The target, a sporulation protein from Clostridia: MRLYDEILKKLGGGESELAAGARYTVLPGRGGYFQGVKTVSEFSPERVILCFRRAVLEIEGCNFTVEKYCDGDLELSGKILCIKLSEG

The starting binder, a nanobody (VHH): QVKLQESGGGLVQPGESLTLSCAVSVRGFTNYVMGWYRQAPGKQREMVASINSVGNTLYLDSVKGRFTVSRDNTKNTVKLQMNSLKPEDTAIYYCNANRYVRGELYEYWGQGTQVTVSS

Predicted starting complex, target first:
Amino acid sequence: MRLYDEILKKLGGGESELAAGARYTVLPGRGGYFQGVKTVSEFSPERVILCFRRAVLEIEGCNFTVEKYCDGDLELSGKILCIKLSEG
Amino acid sequence: QVKLQESGGGLVQPGESLTLSCAVSVRGFTNYVMGWYRQAPGKQREMVASINSVGNTLYLDSVKGRFTVSRDNTKNTVKLQMNSLKPEDTAIYYCNANRYVRGELYEYWGQGTQVTVSS
């Protein structure tokens, strides 16, 4: 059972908060697609920090470039080695 | 007090150039990621260009090769050189400063400057 499915099961009782507003898909060897991005607060070919409404992703890897960033949708190309999620 | 002030907007013809400037009054300017965003009527605001504290840049695909972002850490300014302007570049352009430290986001916006490229 995936985390997303567990969250959906909680909706029956007037749930007022859902996941941190971050959704992403990692494509091995090709990069990732990130939804709900509020801002890009740091970036280099080896590290990208994406801020979401209530969360931050620290993405480590190599050869990062951003192919698109519009309307909260960010397409990152490069090799992703590590993603760390934190909430402030 | 943190203040960002854009300047350099105006009305131009397609193919012409403009340089936007942002004067920034913030402590530790060199530690901020600086950026230019734009918003056209009826559209959501989008990132155009960003430059981080060590000079790495990030561009929207549709402006790559036409726009260049730069910063001067001694004058606390950020510039956006916009070449080969097109009507679809028409928007209010906003300067942005952000820094993420120990789980805290410090983010500031300017008031914006209008860029209009005649159709």

The site consists mostly of β-strands. The nanobody's CDR1 and CDR2 loops lie against target Val40 to Phe43, with CDR2 also reaching Val66. CDR3 meets target Ser41, Cys51 and Val56, and the framework touches target Tyr69. Residues are numbered sequentially along each chain, not by an antibody scheme.

All structures and outcomes come from comparing predicted complexes, not from experiment. Each round mutates the parent sequence, the best nanobody so far.

## Round 1: Leu58

With tryptophan in place of Leu58 in CDR2, the modelled interface deteriorates. Leucine nestles among target Val40, Phe43 and Val66, whereas the variant cannot be placed reliably. The indole is probably too bulky for this hydrophobic patch.

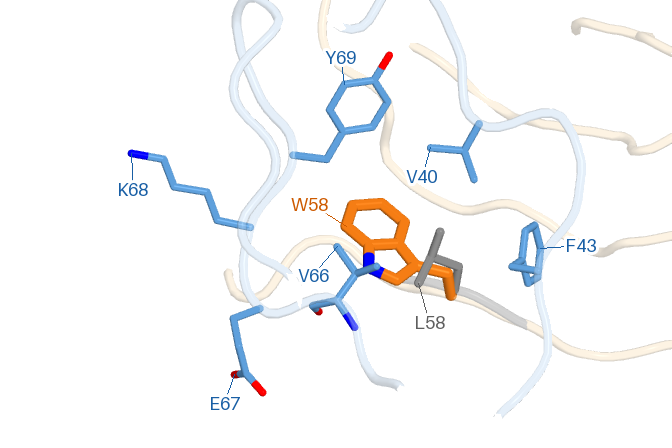
Tryptophan (orange) in place of Leu58 (gray), overlaid on the parent pose near target Val40, Phe43 and Val66 (blue). Here and below, any dashes link polar atoms that lie close in one sampled model; only those that persist from model to model count as bonds in the text.

## Round 2: Asn52

With phenylalanine in place of Asn52 in CDR2, the modelled interface improves, and the mutation is carried forward. Asparagine hydrogen-bonds to target Glu42 and the Phe43 backbone; the ring instead packs against target Val40, Glu42 and Phe43.

The nanobody also shifts. Its Tyr37 reaches target Thr39, and its Asn56 and Asp61 hydrogen-bond to the target backbone at Phe43 and Tyr69, respectively, while its Leu58 leaves Phe43. The added packing and new bonds may together outweigh the losses.

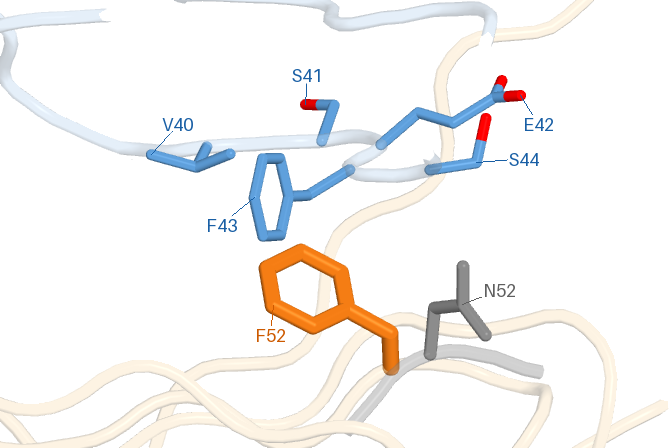
Phenylalanine in place of Asn52, beside target Val40 to Ser44.

## Round 3: Asn56

Isoleucine in place of Asn56 in CDR2 scores far below the parent sequence. Its hydrocarbon side chain cannot reproduce the amide's hydrogen bond to the backbone of target Phe43, which may be why the pose becomes uncertain.

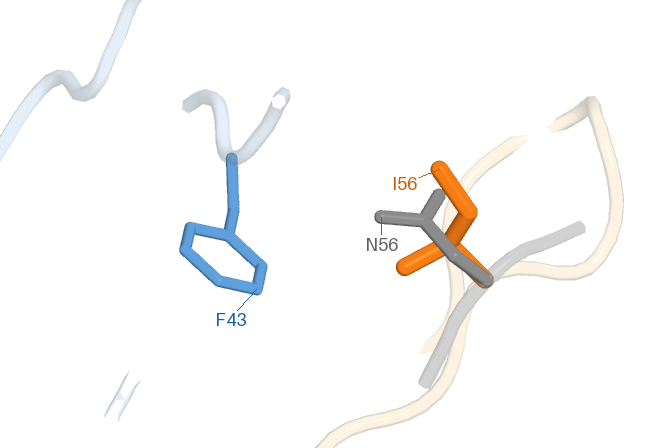
Isoleucine in place of Asn56, overlaid on the parent pose near target Phe43.

## Round 4: Leu58

Tyrosine in place of Leu58 is expected to hurt greatly. Leucine now rests on target Val40 and Val66, and no dependable complex emerges with tyrosine. As with tryptophan, an aromatic ring seems to need more room than is available.

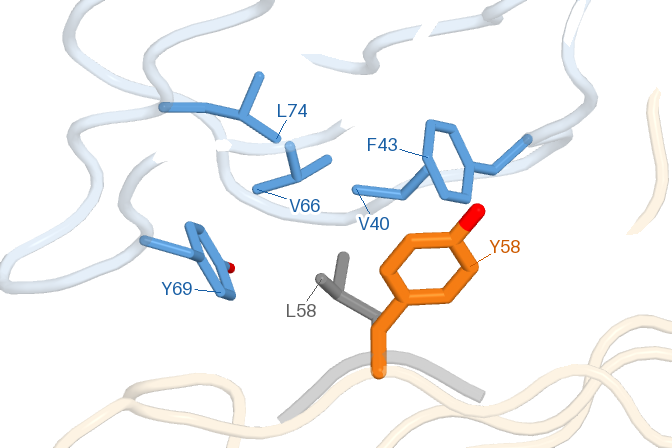
Tyrosine in place of Leu58, overlaid on the parent pose near target Val40, Phe43 and Val66.

## Round 5: Val33

Phenylalanine in place of Val33 in CDR1 makes the modelled interface deteriorate sharply. Valine already touches target Ser41, so a larger side chain could push the surfaces apart, consistent with the variant's poorly defined placement.

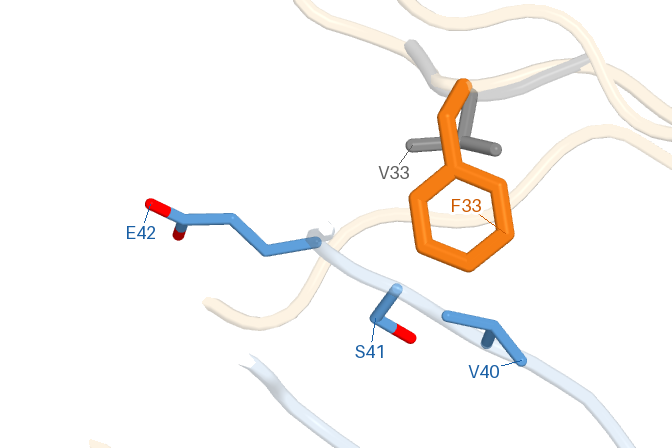
Phenylalanine in place of Val33, overlaid on the parent pose near target Val40 to Glu42.

## Round 6: Phe52

Leucine in place of Phe52 scores far below the parent sequence. The ring covers target Val40, Glu42 and Phe43, but leucine yields no convincing arrangement. Hydrophobicity alone appears insufficient: a branched chain may fit poorly where a flat face fits well.

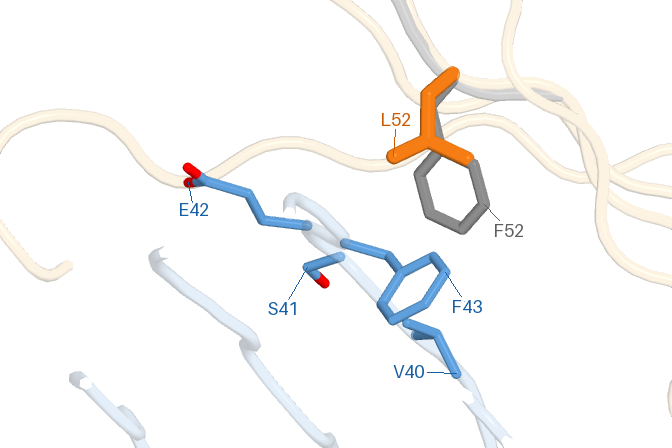
Leucine in place of Phe52, overlaid on the parent pose near target Val40 to Phe43.

## Round 7: Leu58 and Leu105

Tyrosine in place of Leu58, together with arginine in place of Leu105 in CDR3, is expected to hurt severely. In the parent sequence, the first leucine contacts target Val40 and Val66, and the second target Cys51; the variant's contacts are unreliable. Tyrosine alone already causes a large drop, so arginine's effect is unknown.

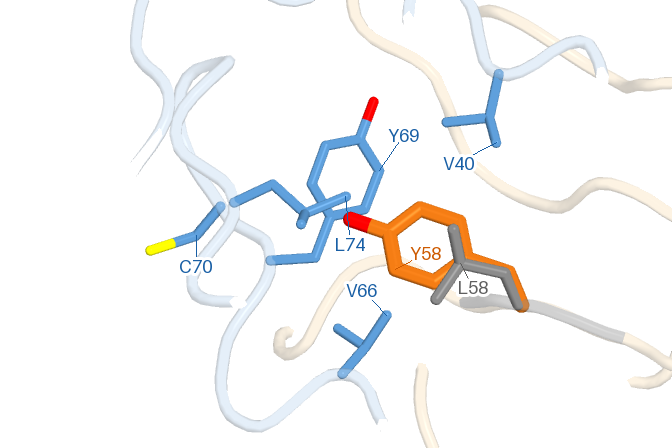
Tyrosine in place of Leu58, overlaid on the parent pose near target Val40 and Val66.

## Round 8: Tyr59 and Tyr100

With valine in place of Tyr59 in CDR2 and asparagine in place of Tyr100 in CDR3, the modelled interface deteriorates and the pose is left in doubt. Tyr59 only grazes target Tyr69, while Tyr100 lies across target Ile49, Val56 and Glu58, hydrogen-bonding to the last. Losing Tyr100 looks costlier, but neither mutation is isolated.

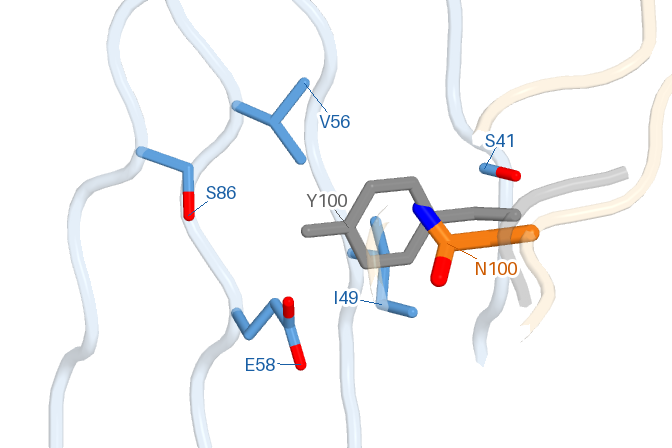
Asparagine in place of Tyr100, near target Ile49, Val56 and Glu58.

## Round 9: Phe52

Tryptophan in place of Phe52 scores far below the parent sequence. Packing along target Val40, Glu42 and Phe43 gives way to an unsettled prediction. Taken with leucine, this suggests that size and shape matter more than simply being aromatic or nonpolar.

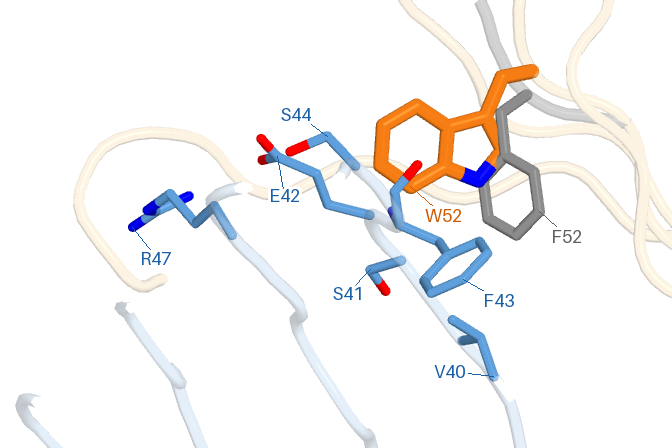
Tryptophan in place of Phe52, overlaid on the parent pose near target Val40 to Ser44.

## Round 10: Tyr100

Aspartate in place of Tyr100 is expected to hurt badly, and gives no trustworthy pose. It removes the ring from target Ile49 and Val56 and brings a negative charge toward target Glu58. Lost packing and repulsion could both contribute.

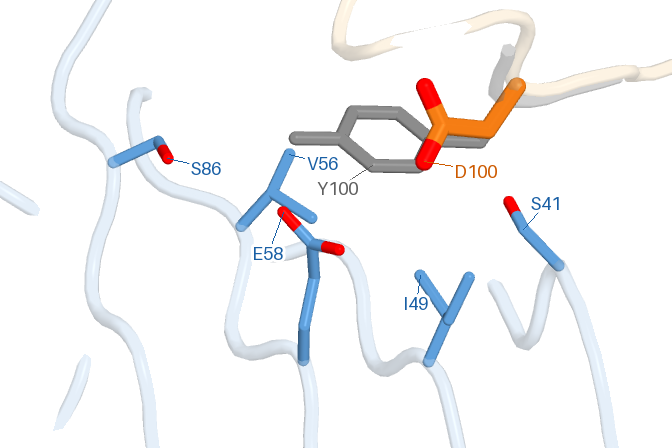
Aspartate in place of Tyr100, overlaid on the parent pose near target Ile49, Val56 and Glu58.

## Round 11: Val33

Alanine in place of Val33 scores above the parent sequence and is kept. It still touches target Ser41. Nanobody Trp109 gains contact with target Thr39, although Tyr100 loses its hydrogen bond to target Glu58. Given phenylalanine's result here, a smaller side chain probably lets the surfaces settle together more easily.

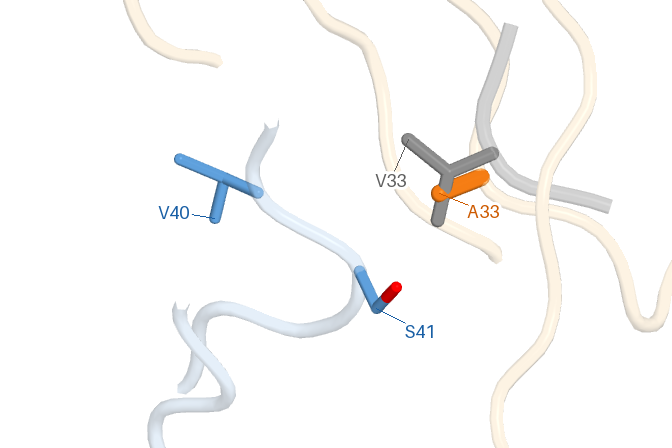
Alanine in place of Val33, beside target Val40 and Ser41.

## Round 12: Phe52 and Tyr100

With lysine in place of Phe52 and tryptophan in place of Tyr100, the modelled interface deteriorates greatly. The original rings cover target Val40 to Phe43 and target Ile49, Val56 and Glu58, respectively. Changing both leaves the docking unresolved, and either mutation could be responsible.

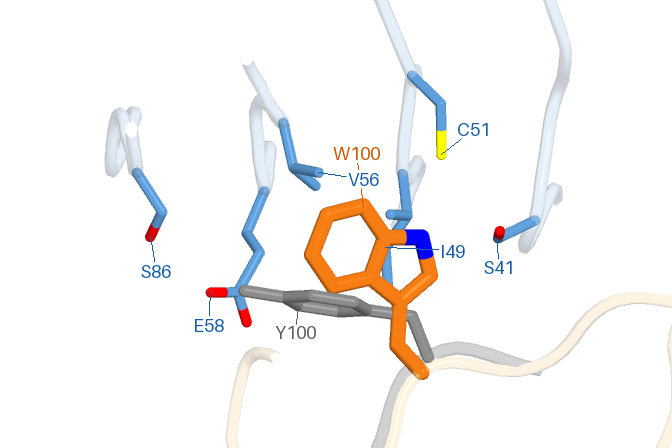
Tryptophan in place of Tyr100, overlaid on the parent pose near target Ile49, Val56 and Glu58.

## Round 13: Tyr59

Arginine in place of Tyr59 scores about level with the parent sequence and is not adopted. Both residues merely brush target Tyr69, which may explain the tolerance. Nanobody Leu58 loses touch with target Val40 at no evident cost.

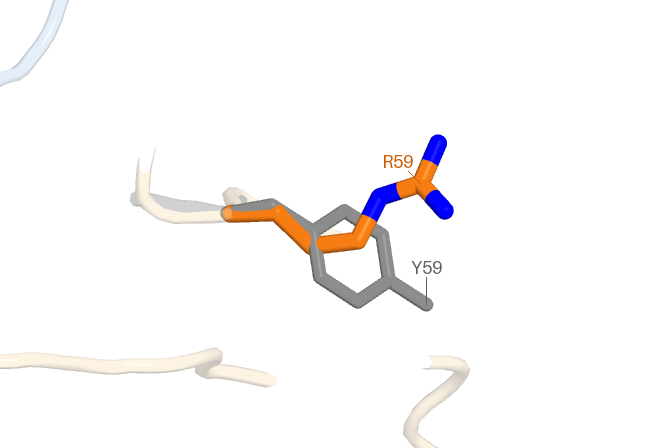
Arginine in place of Tyr59, with no target residue close enough to draw.

## Round 14: Tyr100

Histidine in place of Tyr100 is expected to hurt. It packs against the same target residues, Ile49, Val56 and Glu58, so the contacts do not explain the drop. Perhaps the smaller, more polar ring covers them less well.

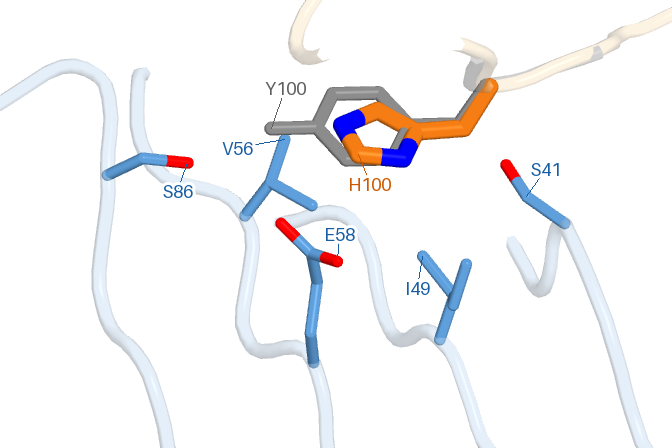
Histidine in place of Tyr100, beside target Ile49, Val56 and Glu58.

## Round 15: Leu58

Valine in place of Leu58 leaves the modelled interface about as good as before, so leucine stays. Valine keeps target Val66 and trades Val40 for Phe43. Nanobody Met47 picks up target Val40, while Trp109 leaves target Thr39. The patch seems to accept either aliphatic side chain.

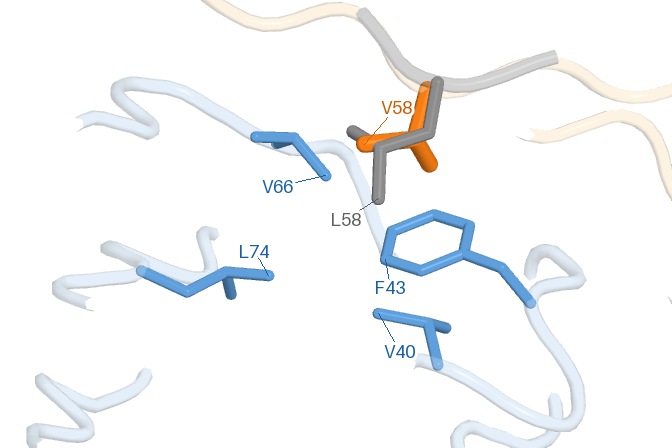
Valine in place of Leu58, beside target Val40, Phe43 and Val66.

## Round 16: Met34 and Val54

Leucine in place of Met34 in CDR1, combined with glycine in place of Val54 in CDR2, scores above the parent sequence, and both are kept. Neither position contacts the target consistently, before or after, and nanobody Leu58 loses target Val40, so contacts cannot explain the gain. Altered loop shape is possible, but neither mutation can be credited alone.

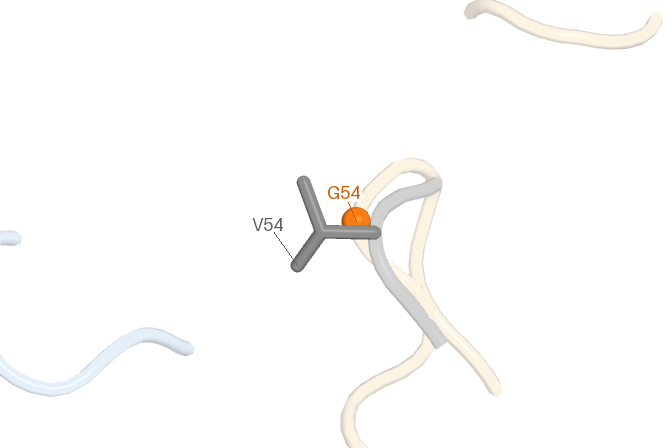
Glycine in place of Val54, with no target residue close enough to draw.

## The resulting design

The best design carries Ala33, Leu34, Phe52 and Gly54. It scores far above the start, and its interface is predicted with moderate confidence.

Its sequence: QVKLQESGGGLVQPGESLTLSCAVSVRGFTNYALGWYRQAPGKQREMVASIFSGGNTLYLDSVKGRFTVSRDNTKNTVKLQMNSLKPEDTAIYYCNANRYVRGELYEYWGQGTQVTVSS

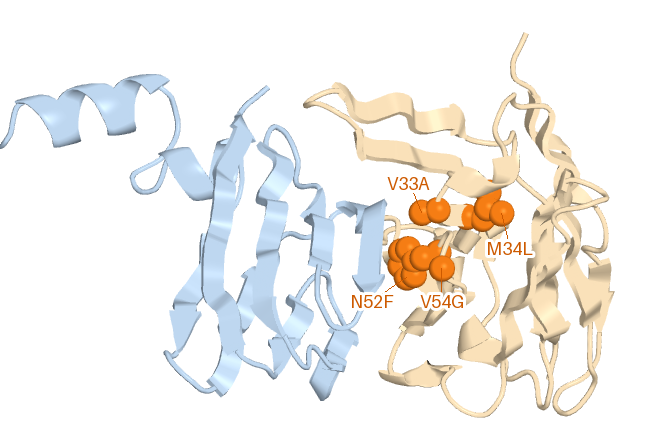
The final complex, with the target pale blue, the nanobody pale orange and the mutated side chains as orange spheres.

The predictions favor a close fit along target Val40 to Phe43. The nanobody supplies phenylalanine at 52, a small alanine at 33, and asparagine at 56 to hydrogen-bond to the backbone. They also favor tyrosine at 100 over target Ile49, Val56 and Glu58, and leucine or valine at 58 against target Val66.

Other contacts are not tested individually. Nanobody Met47, Leu60 and Asp61 gather around target Tyr69, and nanobody Tyr37, Glu107 and Trp109 around target Thr39. CDR3 adds Asn98 at target Ser41 and Leu105 at target Cys51. Nanobody Leu34 and Gly54 are favored as a pair, and position 59 tolerates arginine.

The predictions argue against aromatic bulk at nanobody positions 33 and 58, leucine or tryptophan at 52, isoleucine at 56, and aspartate or histidine at 100.